Nanobody substitutions against a RidA family protein

The target is a RidA family protein from Actinomycetota.

Target sequence: MDRPMTRHHMFDPEGLPDAKGFSYGAVAAPGRTLYLAGITAEQPDGSFPDGIVAQFAEACRRVTRVIAEAGGDPSDLVSMTIYTTDVAGYKAHLRELGEAWREVFGRHYPPLALIGVAELFERDALIELVSVAVVPDRQPE

Starting nanobody: QVQLQESGGGLVQPGGSLRLSCAASGSISSINRMGWYRQPPGKQREWVATIYSSGILDYADSVKGRFAISRDNAKNTVYLQMNDLKPEDTAVYYCNAITDDYSSWGQGTQVTVSS

Predicted structure:
């Protein structure tokens, strides 16, 4: 049984430049708002996967782990800001980053921003994701 | 479109094992990942395990070490091996597939763990 990619309303106003890999706006369906902490690919021993694509893929999977814990699924992601210390590296790997995104979220493209920063809290972090989701209301027991 | 058919559910005693199967058919080349969810009686559906197209596996804490997800690409089938079953594992288990354009769900298979 197939369902729409997301129950939330994603939209792009006429007259803005074409959105590629994101939507300009999202209006959440009714639900509970989930605010996620900034998520990196830091492993339990403090190490990081090698390279921005591997770090991005792992961080995305962790975002969905937090959403699942709250009773949602990946289509409940409604906003994400992607912070990186290496904007040039991000741009050099757009295809691979897009493939990593689709493996985790499919063609679900909520509002996204990519922002370069001087550094992240952990020195070896290349990327950190700050996200908001809206998950379904709890069902009566 | 992708169609999913679960099988392998049943009644088992605590400590026992079951193997669930989810056969995928239709537009299967578009699947990015498959996974298992479960809905315990009177509770919300909860995530159990995921296998990504890359081969990466992920598990909910409550089943880690007891359950194993795997895939047979020749049969387009994903399995959930469930060992050391406990009464709290009682639920309807649903297979899920995510494609680029939509998510697909099976109709579910009942697992009951009872003395």
């Amino acid at each position: 049984m197939d369902r729409p990619m997301t129950r939330h309303h994603m939209f792009d106003p006429e007259g803005l430049p074409d959105a590629k890999g994101f939507s300009y706006g999202a209006v959440a369906a009714p639900g509970r708002t989930l605010y996620l902490a900034g998520i990196t690919a830091e492993q339990p021993d403090g190490s990081f996967p090698d390279g921005i694509v591997a770090q991005f893929a792992e961080a995305c999977r962790r975002v969905t782990r937090v959403i699942a814990e709250a009773g949602g699924d990946p289509s409940d992601l409604v906003s994400m800001t992607i912070y990186t210390t290496d904007v040039a590296g991000y741009k050099a790997h757009l295809r691979e980053l897009g493939e990593a995104w689709r493996e985790v979220f499919g063609r679900h493209y909520p509002p996204l921003a990519l922002i370069g920063v001087a550094e992240l809290f952990e020195r070896d972090a290349l990327i950190e994701l700050v996200s908001v989701a809206v998950v379904p209301d709890r069902q009566p027991e | 479109q992708v169609q999913l058919q679960e099988s392998g559910g049943g009644l088992v005693q605590p400590g026992g094992s079951l193997r669930l199967s989810c056969a995928a058919s239709g537009s299967i080349s578009s699947i990015n990942r498959m996974g298992w969810y479960r809905q315990p009686p009177g509770k919300q559906r909860e995530w159990v395990a995921t296998i990504y197209s890359s081969g990466i596996l992920d598990y909910a804490d409550s089943v880690k070490g007891r359950f194993a997800i795997s895939r047979d690409n020749a049969k387009n089938t994903v399995y959930l091996q469930m060992n050391d079953l406990k009464p709290e594992d009682t639920a309807v288990y649903y297979c899920n597939a995510i494609t680029d354009d939509y998510s697909s769900w099976g109709q579910g298979t009942q697992v009951t763990v009872s003395s």

Every structure and outcome here is computed, and none has been measured in an experiment.

What does N32R+Y52K+S53L do to the starting nanobody?

Prediction: Computed binding goes down sharply. Originally, N32 in CDR1 rests against the target's R102 and E103, while in CDR2, Y52 lies across target R61, E103 and V104, and S53 hydrogen-bonds to E103. The variant cannot be placed reliably. Positive charges near target arginines and the loss of a hydroxyl are plausible causes, but their effects cannot be separated.

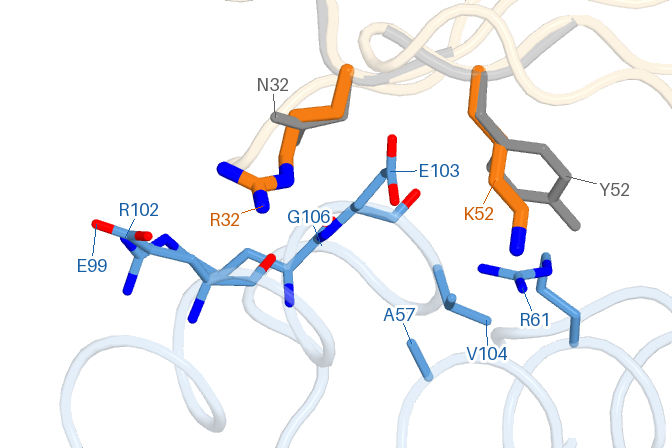
N32R+Y52K overlaid on the earlier pose near target R61, R102 and E103, with old side chains gray, new ones orange and target residues blue. Each close-up shows one of several predicted models, with close polar atoms joined by dashes; the text counts only contacts that most of the models share.

How does the starting design respond to S54W+D101G?

Prediction: Predicted binding is much weaker. The substitutions remove the CDR2 hydroxyl that bonds to target E103 and the CDR3 carboxylate that pairs with target R107. No dependable binding arrangement emerges, so the cost could come from either change or both.

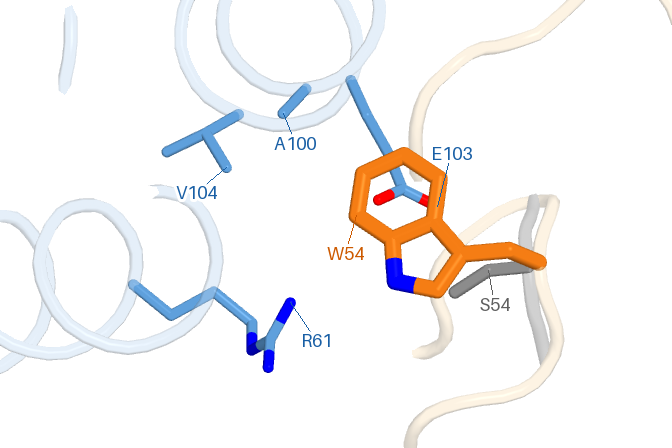
S54W superimposed on the earlier pose, beside target R61, E103 and V104.

What follows from Y52W+S53T in CDR2?

Prediction: The modelled interface deteriorates. Tryptophan touches the same target residues as tyrosine, but threonine keeps only the backbone hydrogen bond to target E103. Nearby, the binder loses S54's side-chain bond to E103, I56's contact with target R61 and D58's salt bridge to target R65. The added bulk may disturb how the loop sits.

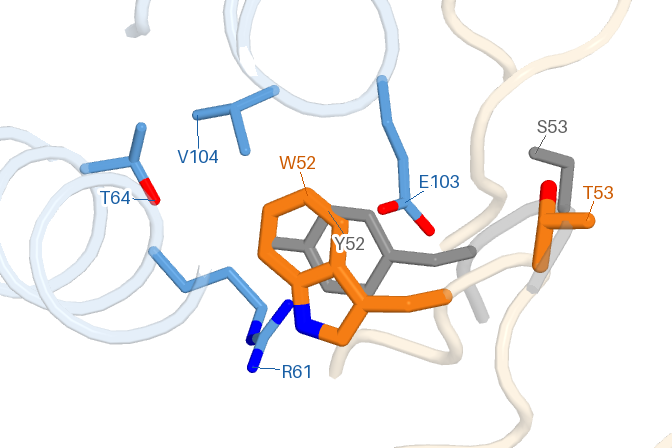
Y52W+S53T with target R61, T64, E103 and V104.

And if the same positions are changed by Y52R+S53G?

Prediction: This step is predicted to be severely damaging. An aromatic ring beside target R61 becomes a positive side chain, and the serine hydroxyl that bonds to target E103 disappears. Repulsion and a looser loop could both contribute, though the variant's placement is too uncertain to show new contacts.

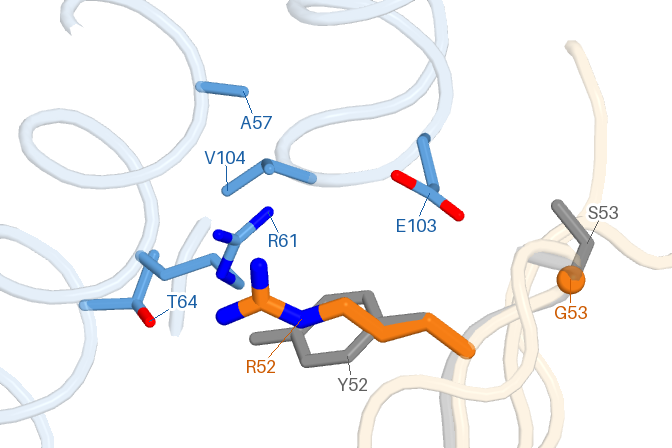
Y52R+S53G laid over the earlier pose, near target R61, E103 and V104.

What happens further along CDR2 with I56K+Y59G?

Prediction: Computed binding goes down. Like isoleucine, the lysine lies against target R61, but it brings a like charge close to that arginine, which is probably unfavorable. Binder position 59 also gives up its backbone hydrogen bond to target R65 and now only grazes it.

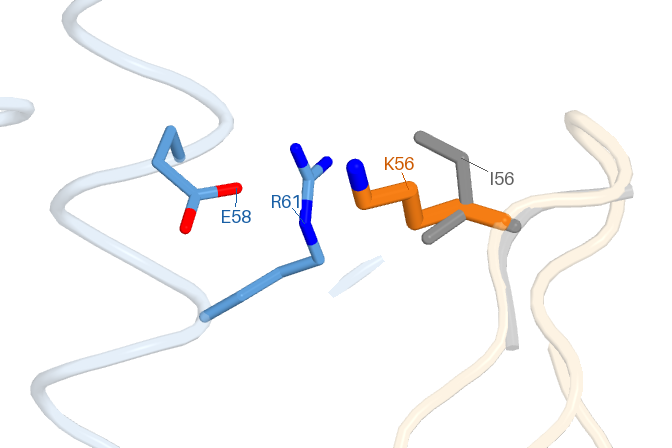
I56K beside target E58 and R61.

How does D101G+Y102Q in CDR3 fare?

Prediction: Predicted binding is far weaker than for the starting design. The binder gives up the acid that pairs with target R107 and the ring that rests on target D2. With no trustworthy pose for the variant, it is unclear which loss matters.

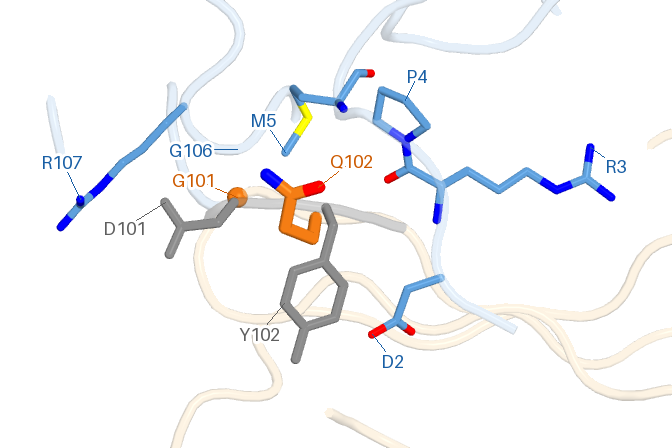
D101G+Y102Q placed on the earlier pose, with target D2, R3 and R107.

What about D100W+S104E in the same loop?

Prediction: Computed binding falls steeply, and the nanobody has no well-defined placement. In the starting design, D100 forms salt bridges with target R102 and R107, which tryptophan cannot do. Binder S104 hydrogen-bonds to target D2, so a glutamate there might also set one acid against another.

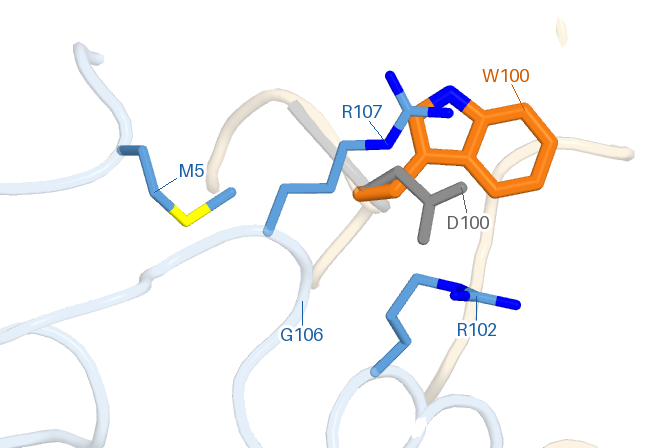
D100W overlaid on the earlier pose, near target R102, G106 and R107.

What does the single CDR3 substitution S103F do?

Prediction: The modelled interface improves, and this becomes the best design so far. The serine makes a backbone hydrogen bond with target R3, whereas phenylalanine settles against target D73 and P74. Binder I98 takes over from R33 in touching P74, and binder W105 loses its backbone bond to target M1. A ring against proline offers nonpolar contact that appears to be worth more than these bonds to the target's N-terminus.

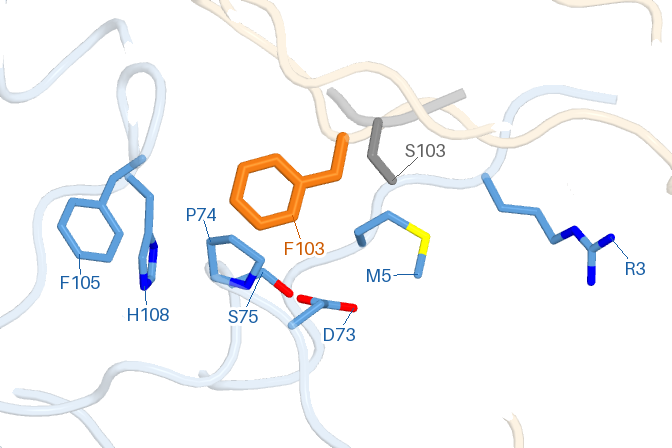
S103F among target R3, D73, P74 and F105.

With F103 carried forward, what is the effect of Y52W+F103Y?

Prediction: Predicted binding is weaker. Binder W52 keeps the same target neighbors, and Y103 reaches more of the target than phenylalanine does, hydrogen-bonding to the backbone of S75 and F105. However, binder R33 loses its hold on target V104, and N32 no longer rests against target R102. The local gains may come at the expense of CDR1's fit, though neither substitution is tested alone.

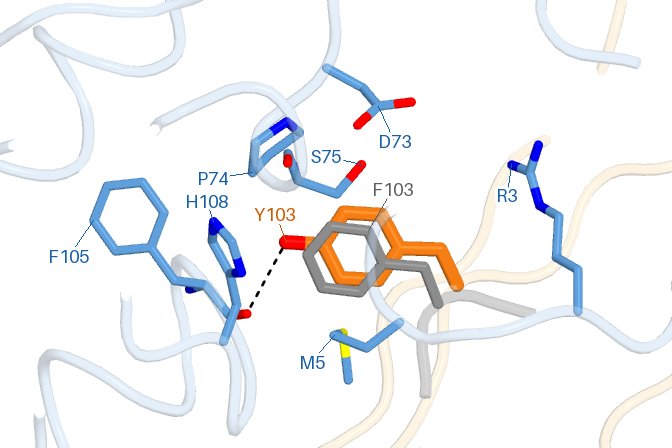
F103Y with target M5, D73, P74, S75 and F105.

How does N32S+S54P affect the S103F design?

Prediction: The pair is predicted to be damaging. Binder S32 bonds to the backbone of target R102 and E103 but lacks asparagine's packing against R102. Proline, with neither a hydroxyl nor a backbone NH, loses S54's bonds to E103. The side-chain bond from binder S53 to that glutamate goes too, as does R33's bond to target V104, suggesting a poorer fit along this helix.

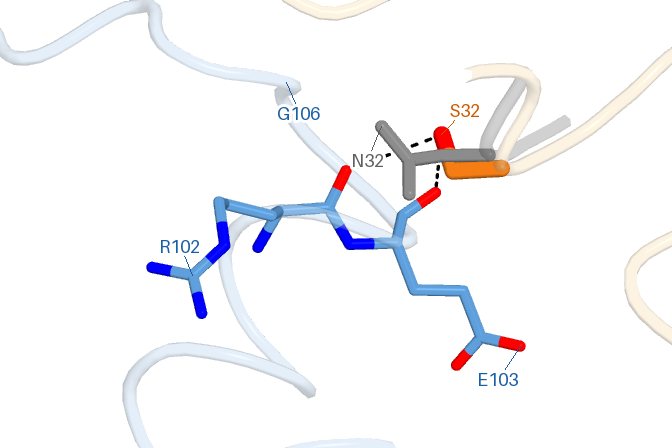
N32S next to target R102, E103 and G106.

What comes of changing all three loops with R33L+S54K+Y102L?

Prediction: Computed binding goes up, and all three substitutions join the best design so far. Leucine 33 trades arginine's hydrogen bond to target V104 for a backbone bond to target E103, while still lying against V104, a natural nonpolar partner. Binder K54 only brushes E103, and L102 meets target R107 where the tyrosine had no lasting contact. In the framework, Y37, Q44 and W47 gain contacts with target G72, D137 and E69, respectively. No single substitution can take the credit.

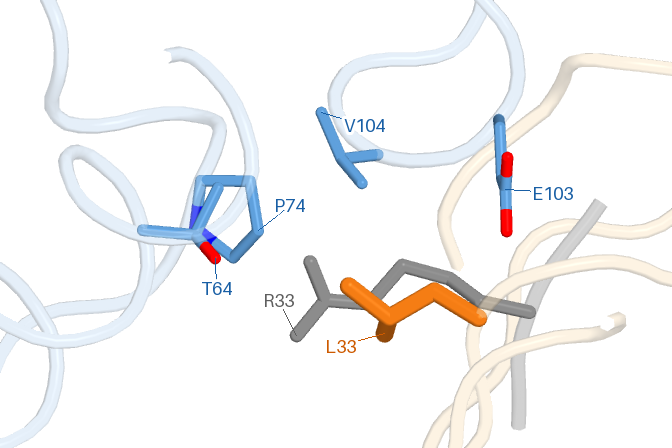
R33L near target T64, P74, E103 and V104.

Starting from that design, what does L33S do?

Prediction: The modelled interface deteriorates. Serine hydrogen-bonds to the backbone of target E103 but gives up leucine's packing against V104, and the framework contacts with target G72 and E69 lapse. Other contacts gained around target R102 and E103 do not compensate. Since this substitution stands alone, it suggests that binder position 33 needs enough nonpolar bulk to reach the valine.

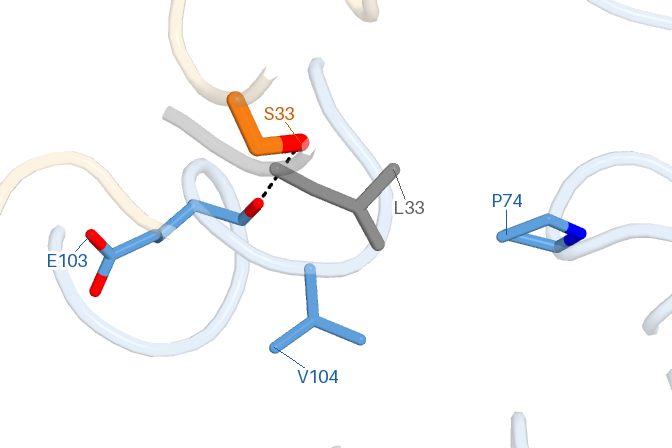
L33S with target P74, E103 and V104.

With L33 retained, how does D101G+L102F turn out?

Prediction: Predicted binding is stronger, making this the best design so far. Glycine sheds the aspartate's packing and its salt bridge, which in this background is to target R102, but keeps the backbone hydrogen bond with target R107. Phenylalanine follows leucine in lying against R107, and aromatic rings generally suit arginine. Elsewhere, binder N32 and Y52 gain contacts with target E103, and binder D61 pairs with target R65. D101G also appeared in two damaging pairs, so either its partners were responsible there or its effect depends on the surrounding sequence.

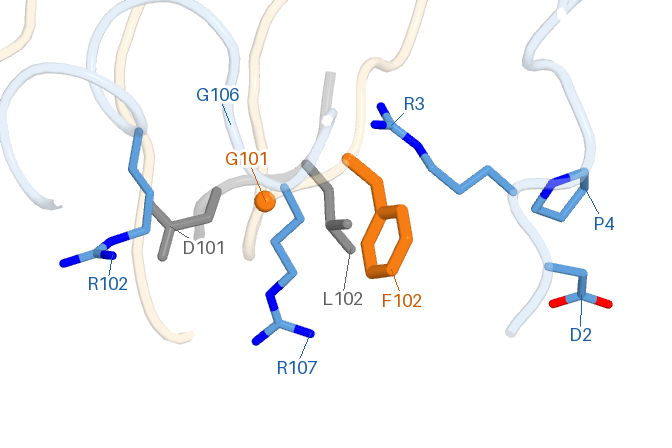
D101G+L102F beside target R102, G106 and R107.

What happens when Y59D+F103S is applied to this design?

Prediction: Computed binding drops a long way, and the nanobody shifts on the target. The ring that covers target P74, S75 and F105 gives way to a serine bonded to target D73, while binder position 59 loses its faint touch on target R65. Binder N32 and S53 also lose hydrogen bonds to target E103. Removal of an aromatic anchor would fit the earlier S103F result, although Y59D may contribute.

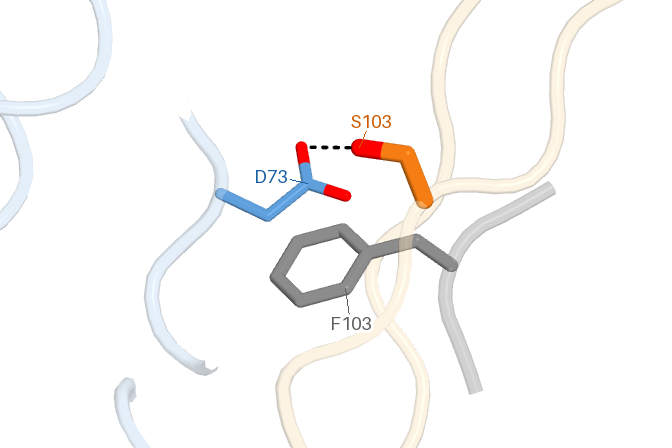
F103S near target D73, with the old binder superimposed on the new pose.

What does G101D alone do to the best design so far?

Prediction: The modelled interface deteriorates greatly. Aspartate forms a salt bridge with target R107, but the backbone bond to that residue passes from binder position 101 to D100. Binder I98 moves from target F105 and G106 to P74, and N32 loses its hydrogen bond to target E103. Glycine probably permits a loop shape that matters more here than the added charge pair.

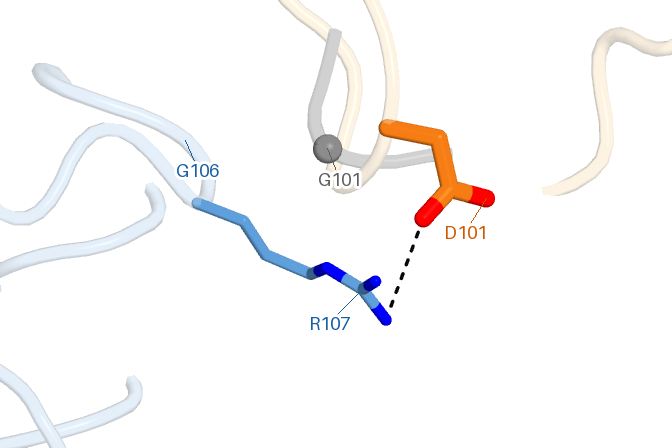
G101D with target G106 and R107.

Which design comes out best overall?

It carries R33L+S54K+D101G+Y102F+S103F relative to the start. Its predicted binding is far stronger, and its interface is modelled with moderate confidence.

Final nanobody: QVQLQESGGGLVQPGGSLRLSCAASGSISSINLMGWYRQPPGKQREWVATIYSKGILDYADSVKGRFAISRDNAKNTVYLQMNDLKPEDTAVYYCNAITDGFFSWGQGTQVTVSS

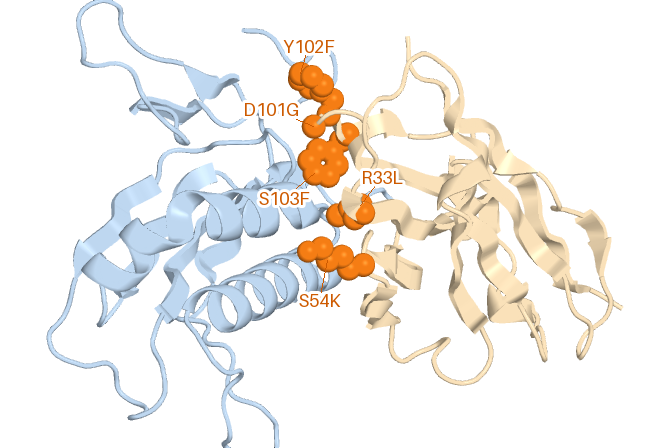
The whole final complex, with the target pale blue, the binder pale orange and side chains that differ from the start as orange spheres.

What does this target want from a binder?

In CDR3, the predictions favor phenylalanine at 103 against target P74, S75 and F105, and glycine at 101, bonded through its backbone to target R107. In CDR1, they favor a nonpolar leucine at 33 against target V104. Each has support from a single substitution, though glycine's is limited to the final background. Binder F102 and I98 add packing along target F105 to R107, without a separately demonstrated benefit.

The favored design also keeps the small polar N32 and S53 for target E103, Y52 and I56 against target R61, W47 against target R65 and A68, and the acidic D58 and D61 paired with R65.

The predictions argue against serine at binder position 33 or 103, and against restoring aspartate at 101 in the final loop. More tentatively, because these changes come only in combinations, they disfavor positive charges beside target R61, replacing binder Y52 or S53, and proline or tryptophan at 54. An extra hydrogen bond or salt bridge does not ensure better computed binding when packing elsewhere is lost.